Client: A tryptophan on a β-strand is the landmark of the site my nanobody is modelled against, on a bacterial plasmid stabilization protein.

The target is: MKWTIHIVKQAGKTLWRIPQKDRGYILHALQEMERDPFGGDVEWLKDQPATFRRRVGNWRILFDAAAKNRVIIILDIKRRVSKTY

The starting nanobody is: QVQLVESGGALVQPGGSLRLSCAASGFTISSFSVRWYRQAPGKEREWVAGMIIVYGRTSYEDSVKGRFTISRDDARNTVYLQMNSLKPEDTAVYYCNVRFGPAYWGQGTQVTVSS

Predicted complex (target, then binder):
């Protein structure tokens, strides 16, 4: 039932630079994904360089999955683009 | 060696049907979400349809919705695209795609809809 989460180097660097409060929310979401990677606020991306996107407040976790192996690869962690100025 | 091979493309008349196959080798296709794309001459490649791994949910581009259906045969390690009510604008090379970090593509299969 538990999924293994691998975070690519670039996403890991981004996670470390995120403000501590928001990083805490993202780490919590990653723990939830170990039990059910698709139960949260997850969208299936149709034509993107990742298969899934999990929303966490103003942040987006981009990931791929291998279901038979129960493996998730975190490809990117992006901040939502706010209003254009 | 990871490989995807599309097949089943043919010349058909408008209103006809075809079933495309995307056969996987070197990995179990049912473990991954699968997408179908097509590229018509002089146009950019466009997403057509997809199937996600967890719930078997499918999604289709508006112009093919109701005419195209994705299915999967795990015993044959193959994903299909059933195409019904074909129109001339469906003419394209069709590709299947899987992602797990890098993307994996087949070489494509030509579908031509012409009277």
């Amino acid at each position: 039932m538990k999924w293994t989460i691998h975070i690519v180097k670039q996403a890991g660097k981004t996670l470390w630079r995120i403000p501590q409060k928001d990083r805490g929310y993202i780490l919590h979401a990653l723990q939830e994904m170990e039990r059910d990677p698709f139960g949260g606020d997850v969208e299936w991306l149709k034509d993107q360089p990742a298969t899934f996107r999990r929303r966490v407040g103003n942040w987006r976790i981009l990931f791929d999955a291998a279901a038979k192996n129960r493996v998730i690869i975190i490809l990117d962690i992006k901040r939502r683009v706010s209003k254009t100025y | 060696q990871v490989q995807l091979v599309e097949s089943g493309g043919a010349l058909v008349q408008p209103g006809g049907s075809l079933r495309l196959s995307c056969a996987a080798s070197g990995f179990t296709i049912s473990s991954f979400s699968v997408r179908w794309y097509r590229q018509a001459p002089g146009k950019e490649r466009e997403w057509v349809a997809g199937m996600i791994i967890v719930y078997g949910r499918t999604s289709y581009e508006d112009s093919v919705k109701g005419r195209f259906t994705i299915s999967r045969d795990d015993a044959r390690n193959t994903v299909y695209l059933q195409m019904n009510s074909l129109k001339p604008e469906d003419t394209a090379v069709y590709y299947c795609n899987v992602r797990f970090g890098p993307a994996y593509w087949g070489q494509g299969t030509q579908v031509t809809v012409s009277s």

Consultant: That is target W44, numbering each chain sequentially rather than by an antibody scheme. Every structure and binding outcome here is computed, not measured. Each candidate is built on, and compared with, the best design so far, which I call the template.

Client: Binder I52, in CDR2, rests against target W44 and F52. Suppose someone swaps in I52L. Is that an upgrade?

Consultant: No, a large predicted downgrade, with no reliable binding pose. Leucine is just as greasy but branches farther from the backbone, so shape may be the issue.

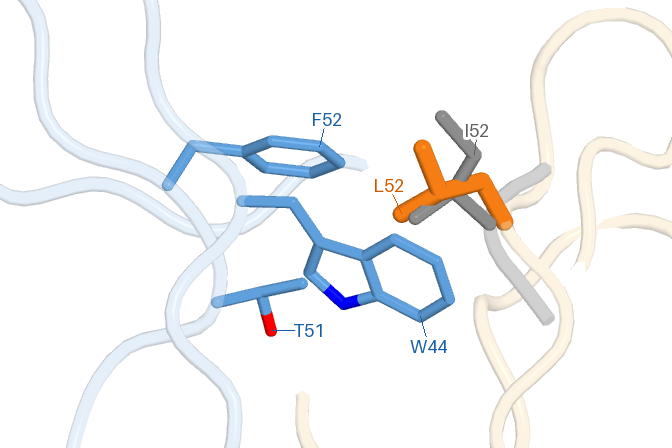
I52L beside target W44, T51 and F52, with the old side chain gray, the new one orange and target residues blue. Here and below, any dashes link polar atoms that lie close in one sampled model; only those that persist from model to model count as bonds in the text.

Client: In CDR3, F100 lies across target D64, A65, A66, V71 and I73, and the G101 backbone hydrogen-bonds to D64. True or false: with F100L and G101E, the binder no longer matches the template.

Consultant: True; predicted binding is far weaker, and no convincing complex emerges. Leucine may underfill the hydrophobic patch, or glutamate may repel target D64.

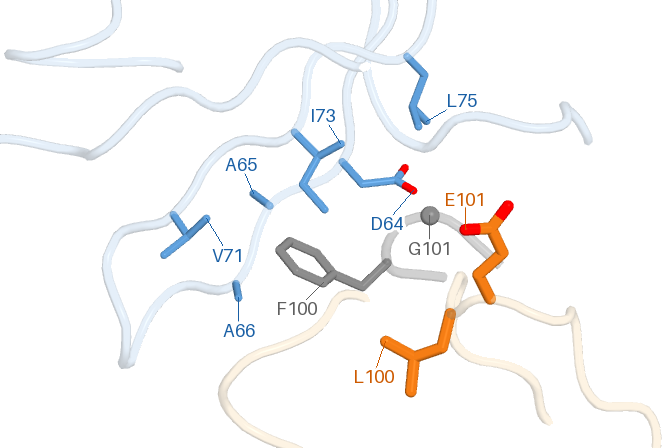
F100L and G101E near target D64, A66, V71 and I73.

Client: G50 in CDR2 grazes target W44, while R99 in CDR3 leans on target P49 and hydrogen-bonds to its backbone. Would I regret ordering G50L with R99S?

Consultant: Probably; modelled binding gets much worse, and the pose is uncertain. Serine lacks arginine's reach and leucine could crowd the tryptophan, so either might be responsible.

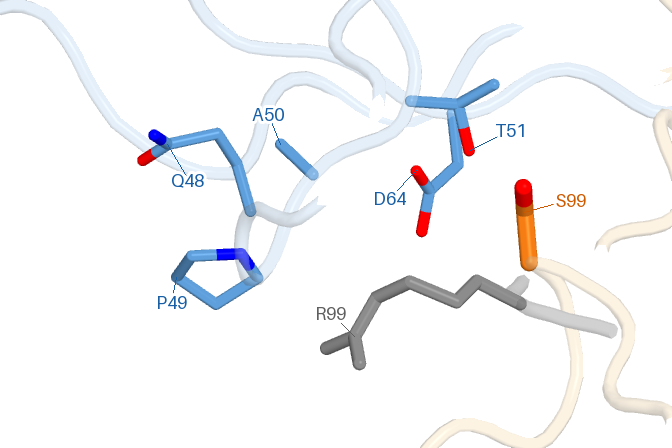
R99S near target P49, A50 and D64.

Client: In CDR2, I53 touches target A65 and A67, and S59 touches target W44. What is your verdict on I53Y with S59W: help, hindrance or neither?

Consultant: A major hindrance in the prediction, leaving no trustworthy pose. Both mutations add bulk, and one or both rings may lack room.

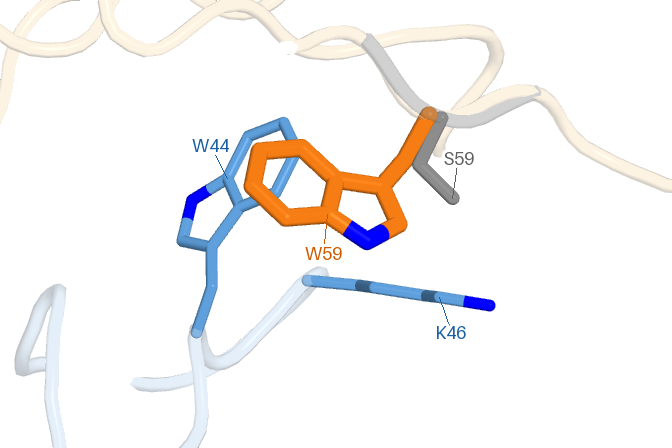
S59W beside target W44 and K46.

Client: Does I53F alone, at that contact with target A65 and A67, undermine what the template does well?

Consultant: No, it builds on it, with better predicted binding. Binder F53 keeps both alanines and also reaches target F38 and F52, so its ring probably fills this hydrophobic surface more fully. I53F joins the template.

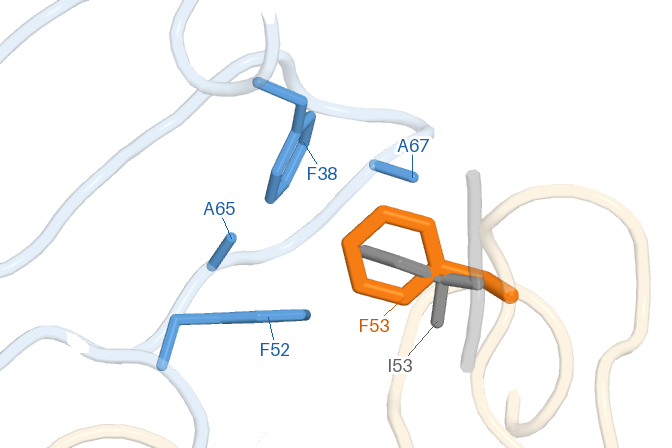
I53F among target F38, F52, A65 and A67.

Client: M51 and T58 in CDR2 only brush target W44. What do M51S and T58V together do to affinity?

Consultant: They reduce predicted affinity. Both positions stay marginal, and although binder Y55 picks up target F38, binder F53 loses target F38, F52 and A65. That suggests an indirect effect on how the loop sits.

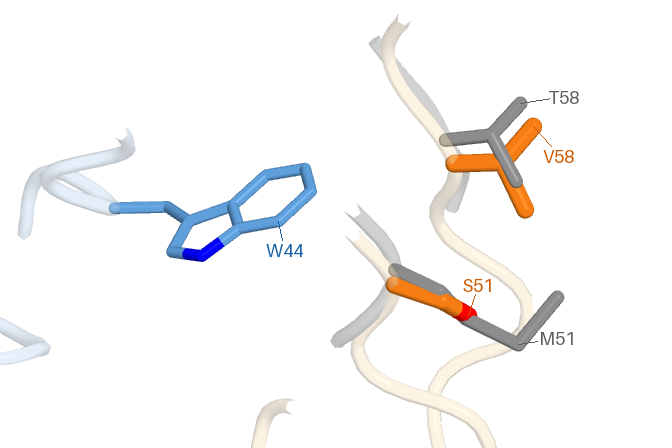
M51S and T58V near target W44.

Client: Suppose someone swaps in G50A and S59N, where the binder's glycine skims target W44 and its serine rests on it. Is that an upgrade?

Consultant: No, a steep computed downgrade. Both new residues contact W44, and binder R99 meets target D64, but R35 in CDR1 loses its hydrogen bonds to the backbone of target Q48 and A50. Extra bulk by the tryptophan may nudge the binder off that neighbouring loop.

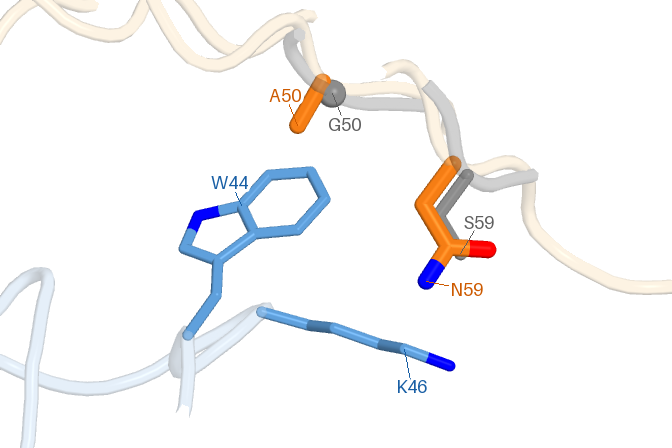
G50A and S59N beside target W44 and K46.

Client: F100Y adds a hydroxyl to the binder ring covering target D64 to A66, V71 and I73. True or false: this candidate binds less well than the template.

Consultant: True, far less well by prediction, with no dependable pose. The patch may have neither space nor a hydrogen-bond partner where the hydroxyl would land.

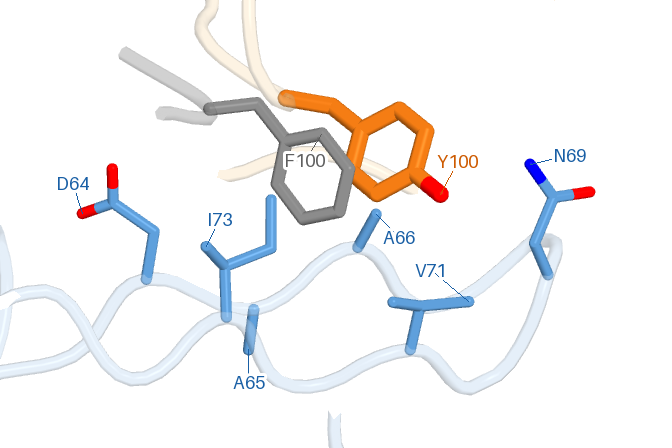
F100Y near target D64, A66, N69, V71 and I73.

Client: In the template's CDR2, I52 sits against target W44 and R57 hardly reaches it. Would I regret ordering I52V with R57Y?

Consultant: Probably; expected binding gets worse. Binder V52 touches target W44 and F52, while Y57 stays peripheral. Elsewhere, binder R35 and R99 lose their packing against target K46 and A50 respectively, which may account for the decline.

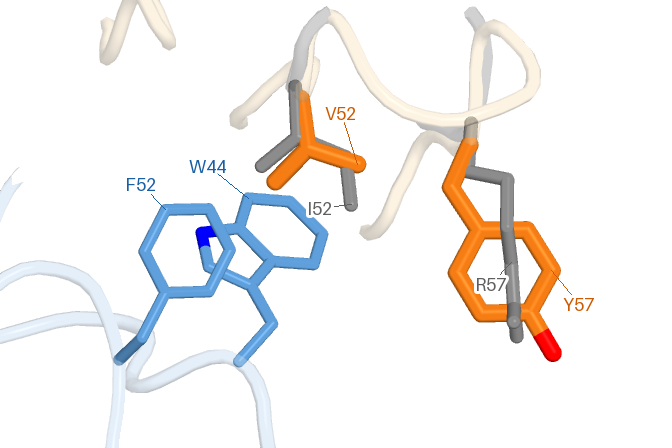
I52V and R57Y beside target W44 and F52.

Client: Back in CDR3, F100 covers the patch around target V71 and G101 bonds to target D64. Are F100P and G101I a help, a hindrance or neither?

Consultant: A severe predicted hindrance, and the binder cannot be placed with confidence. Proline gives up the aromatic surface, and both mutations restrict the backbone, possibly preventing the turn this loop needs.

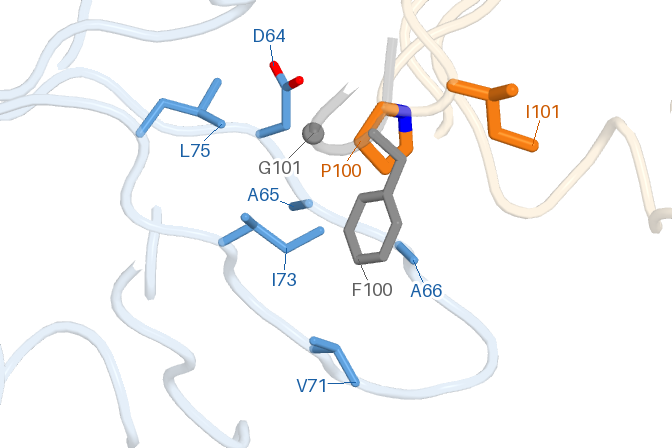
F100P and G101I near target D64, A66, V71 and I73.

Client: Take binder I52, against target W44, and R57, at its fringe, again. Does I52N with R57E undermine the template?

Consultant: No, it builds on it; modelled binding improves. N52 and E57 both lie against W44, and binder V54 gains target F52. Polar side chains can pack along an exposed indole ring, which may help, though neither mutation can be credited alone. Both enter the template.

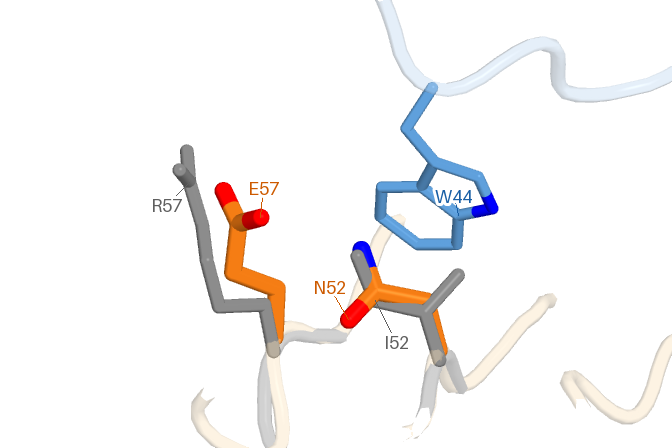
I52N and R57E around target W44.

Client: What does F100S do to affinity, replacing the binder ring over target A66, V71 and I73?

Consultant: It sharply reduces predicted affinity, and no credible pose remains. A small polar serine presumably leaves that hydrophobic patch uncovered.

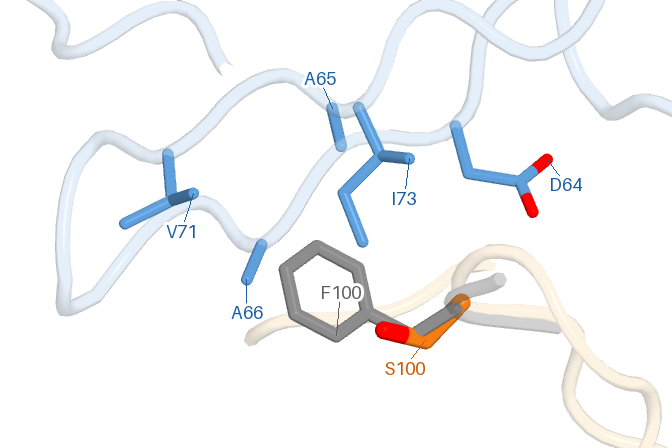
F100S near target D64, A65, A66, V71 and I73.

Client: Binder F53 spans target F38, F52, A65 and A67, and binder G101 bonds to target D64. Would swapping in F53K and G101A be an upgrade?

Consultant: No, a large downgrade in the model, without a settled pose. Lysine brings charge to a nonpolar surface, and even alanine might strain the CDR3 backbone; this candidate cannot separate the two.

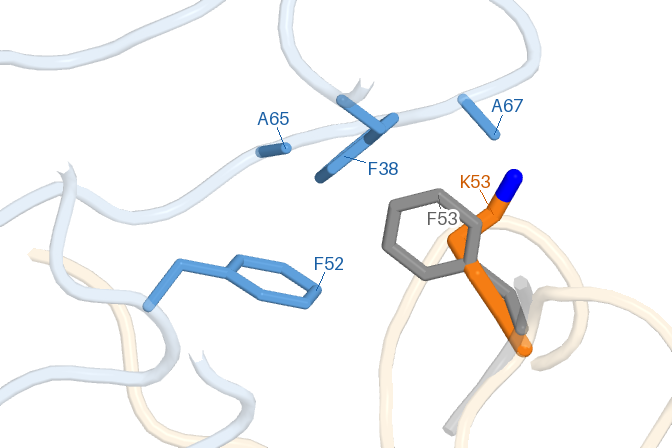
F53K among target F38, F52, A65 and A67.

Client: S31 in CDR1 hydrogen-bonds to the backbone of target A67 and K68 and nestles against K68; binder N52 touches target W44. True or false: S31G with N52D binds less well than the template.

Consultant: True, as predicted binding drops. D52 still touches W44, but G31 keeps only the backbone-to-backbone bond with A67. Losing the serine's contacts is a plausible cause, though the new charge could contribute.

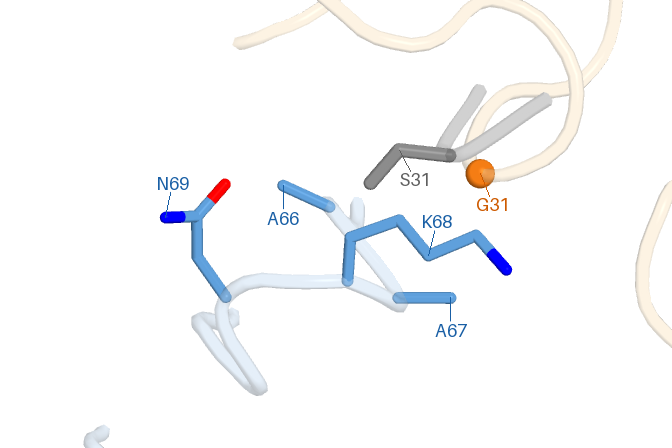
S31G beside target A66, A67, K68 and N69.

Client: S33 in CDR1 only skirts target W44, T51 and F52, and Y55 in CDR2 has no consistent partner. Would I regret ordering S33N with Y55N?

Consultant: No, it improves predicted binding. Binder N33 settles against target T51, while N55 still makes no steady contact. Binder S31 trades one hydrogen bond to target A67 for packing, and binder F32 gains target A65. A snugger CDR1 may explain it, but Y55N could matter too. The template takes both.

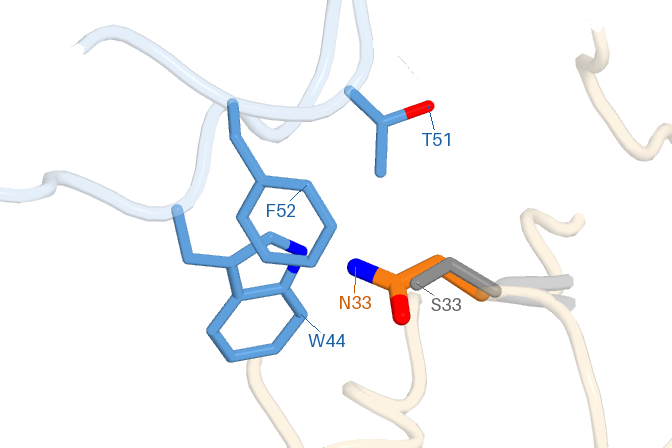
S33N beside target W44, T51 and F52.

Client: Binder S59 now lies against target W44 and K46. What is your verdict on S59M: help, hindrance or neither?

Consultant: Neither, really; computed binding is about the same. Methionine keeps both partners. Binder R35 shifts a hydrogen bond from target Q48 to D47, and binder Y37 gains one to Q48, while binder T28 and W47 lose packing against target K68 and D47 respectively. The changes seem to cancel, and the template keeps serine.

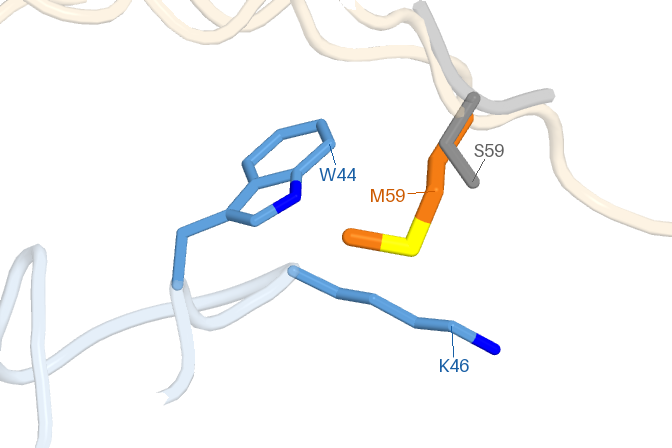
S59M beside target W44 and K46.

Client: In CDR1, S31 holds target A67 and K68, and N33 meets target T51. Does S31E with N33R undermine the template?

Consultant: Yes, it badly undermines predicted binding, and no reliable complex appears. Long, charged side chains may not fit where short ones sit so near the target.

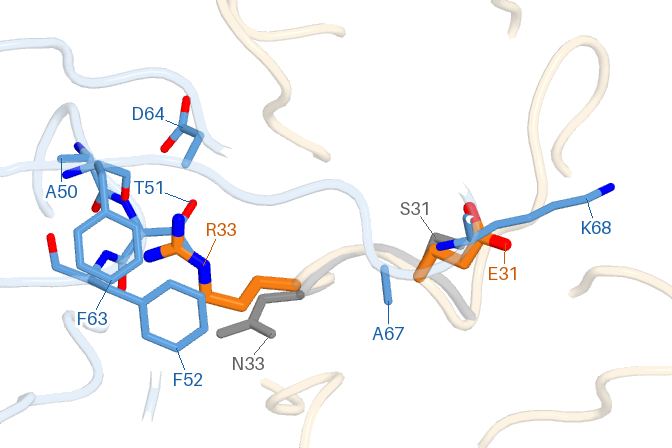
S31E and N33R near target T51, F52, D64, A67 and K68.

Client: Which design comes out best overall?

Consultant: The one carrying S33N, I52N, I53F, Y55N and R57E. It is predicted to bind far better than the start, with a confidently modelled interface.

Its sequence is: QVQLVESGGALVQPGGSLRLSCAASGFTISSFNVRWYRQAPGKEREWVAGMNFVNGETSYEDSVKGRFTISRDDARNTVYLQMNSLKPEDTAVYYCNVRFGPAYWGQGTQVTVSS

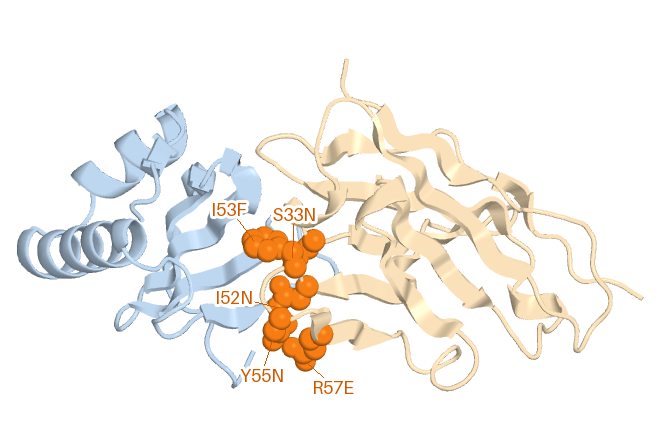
The whole final complex, with the target pale blue, the binder pale orange and side chains that differ from the start as orange spheres.

Client: So what does this target want from a binder?

Consultant: The predictions favor phenylalanine on two hydrophobic patches: binder F100 over target A65, A66, V71 and I73, and binder F53, helped by V54, against target F38 and F52. Around these they favor polar contacts. Binder R35 hydrogen-bonds along the backbone of the target loop from L45 to A50, with framework Y37 and W47 alongside. Target D64 takes a salt bridge from binder R99 and a backbone hydrogen bond from G101. In CDR1, short polar T28, S31 and N33 suit the close approach. Target W44 is met by binder N52, E57 and S59, with methionine tolerated at 59.

The predictions disfavor replacing F100, even with tyrosine, and putting leucine at binder position 52. Enlarging binder G50 or G101, or putting charge at binder positions 31, 33 or 53, also looks risky, although that evidence comes only from paired mutations.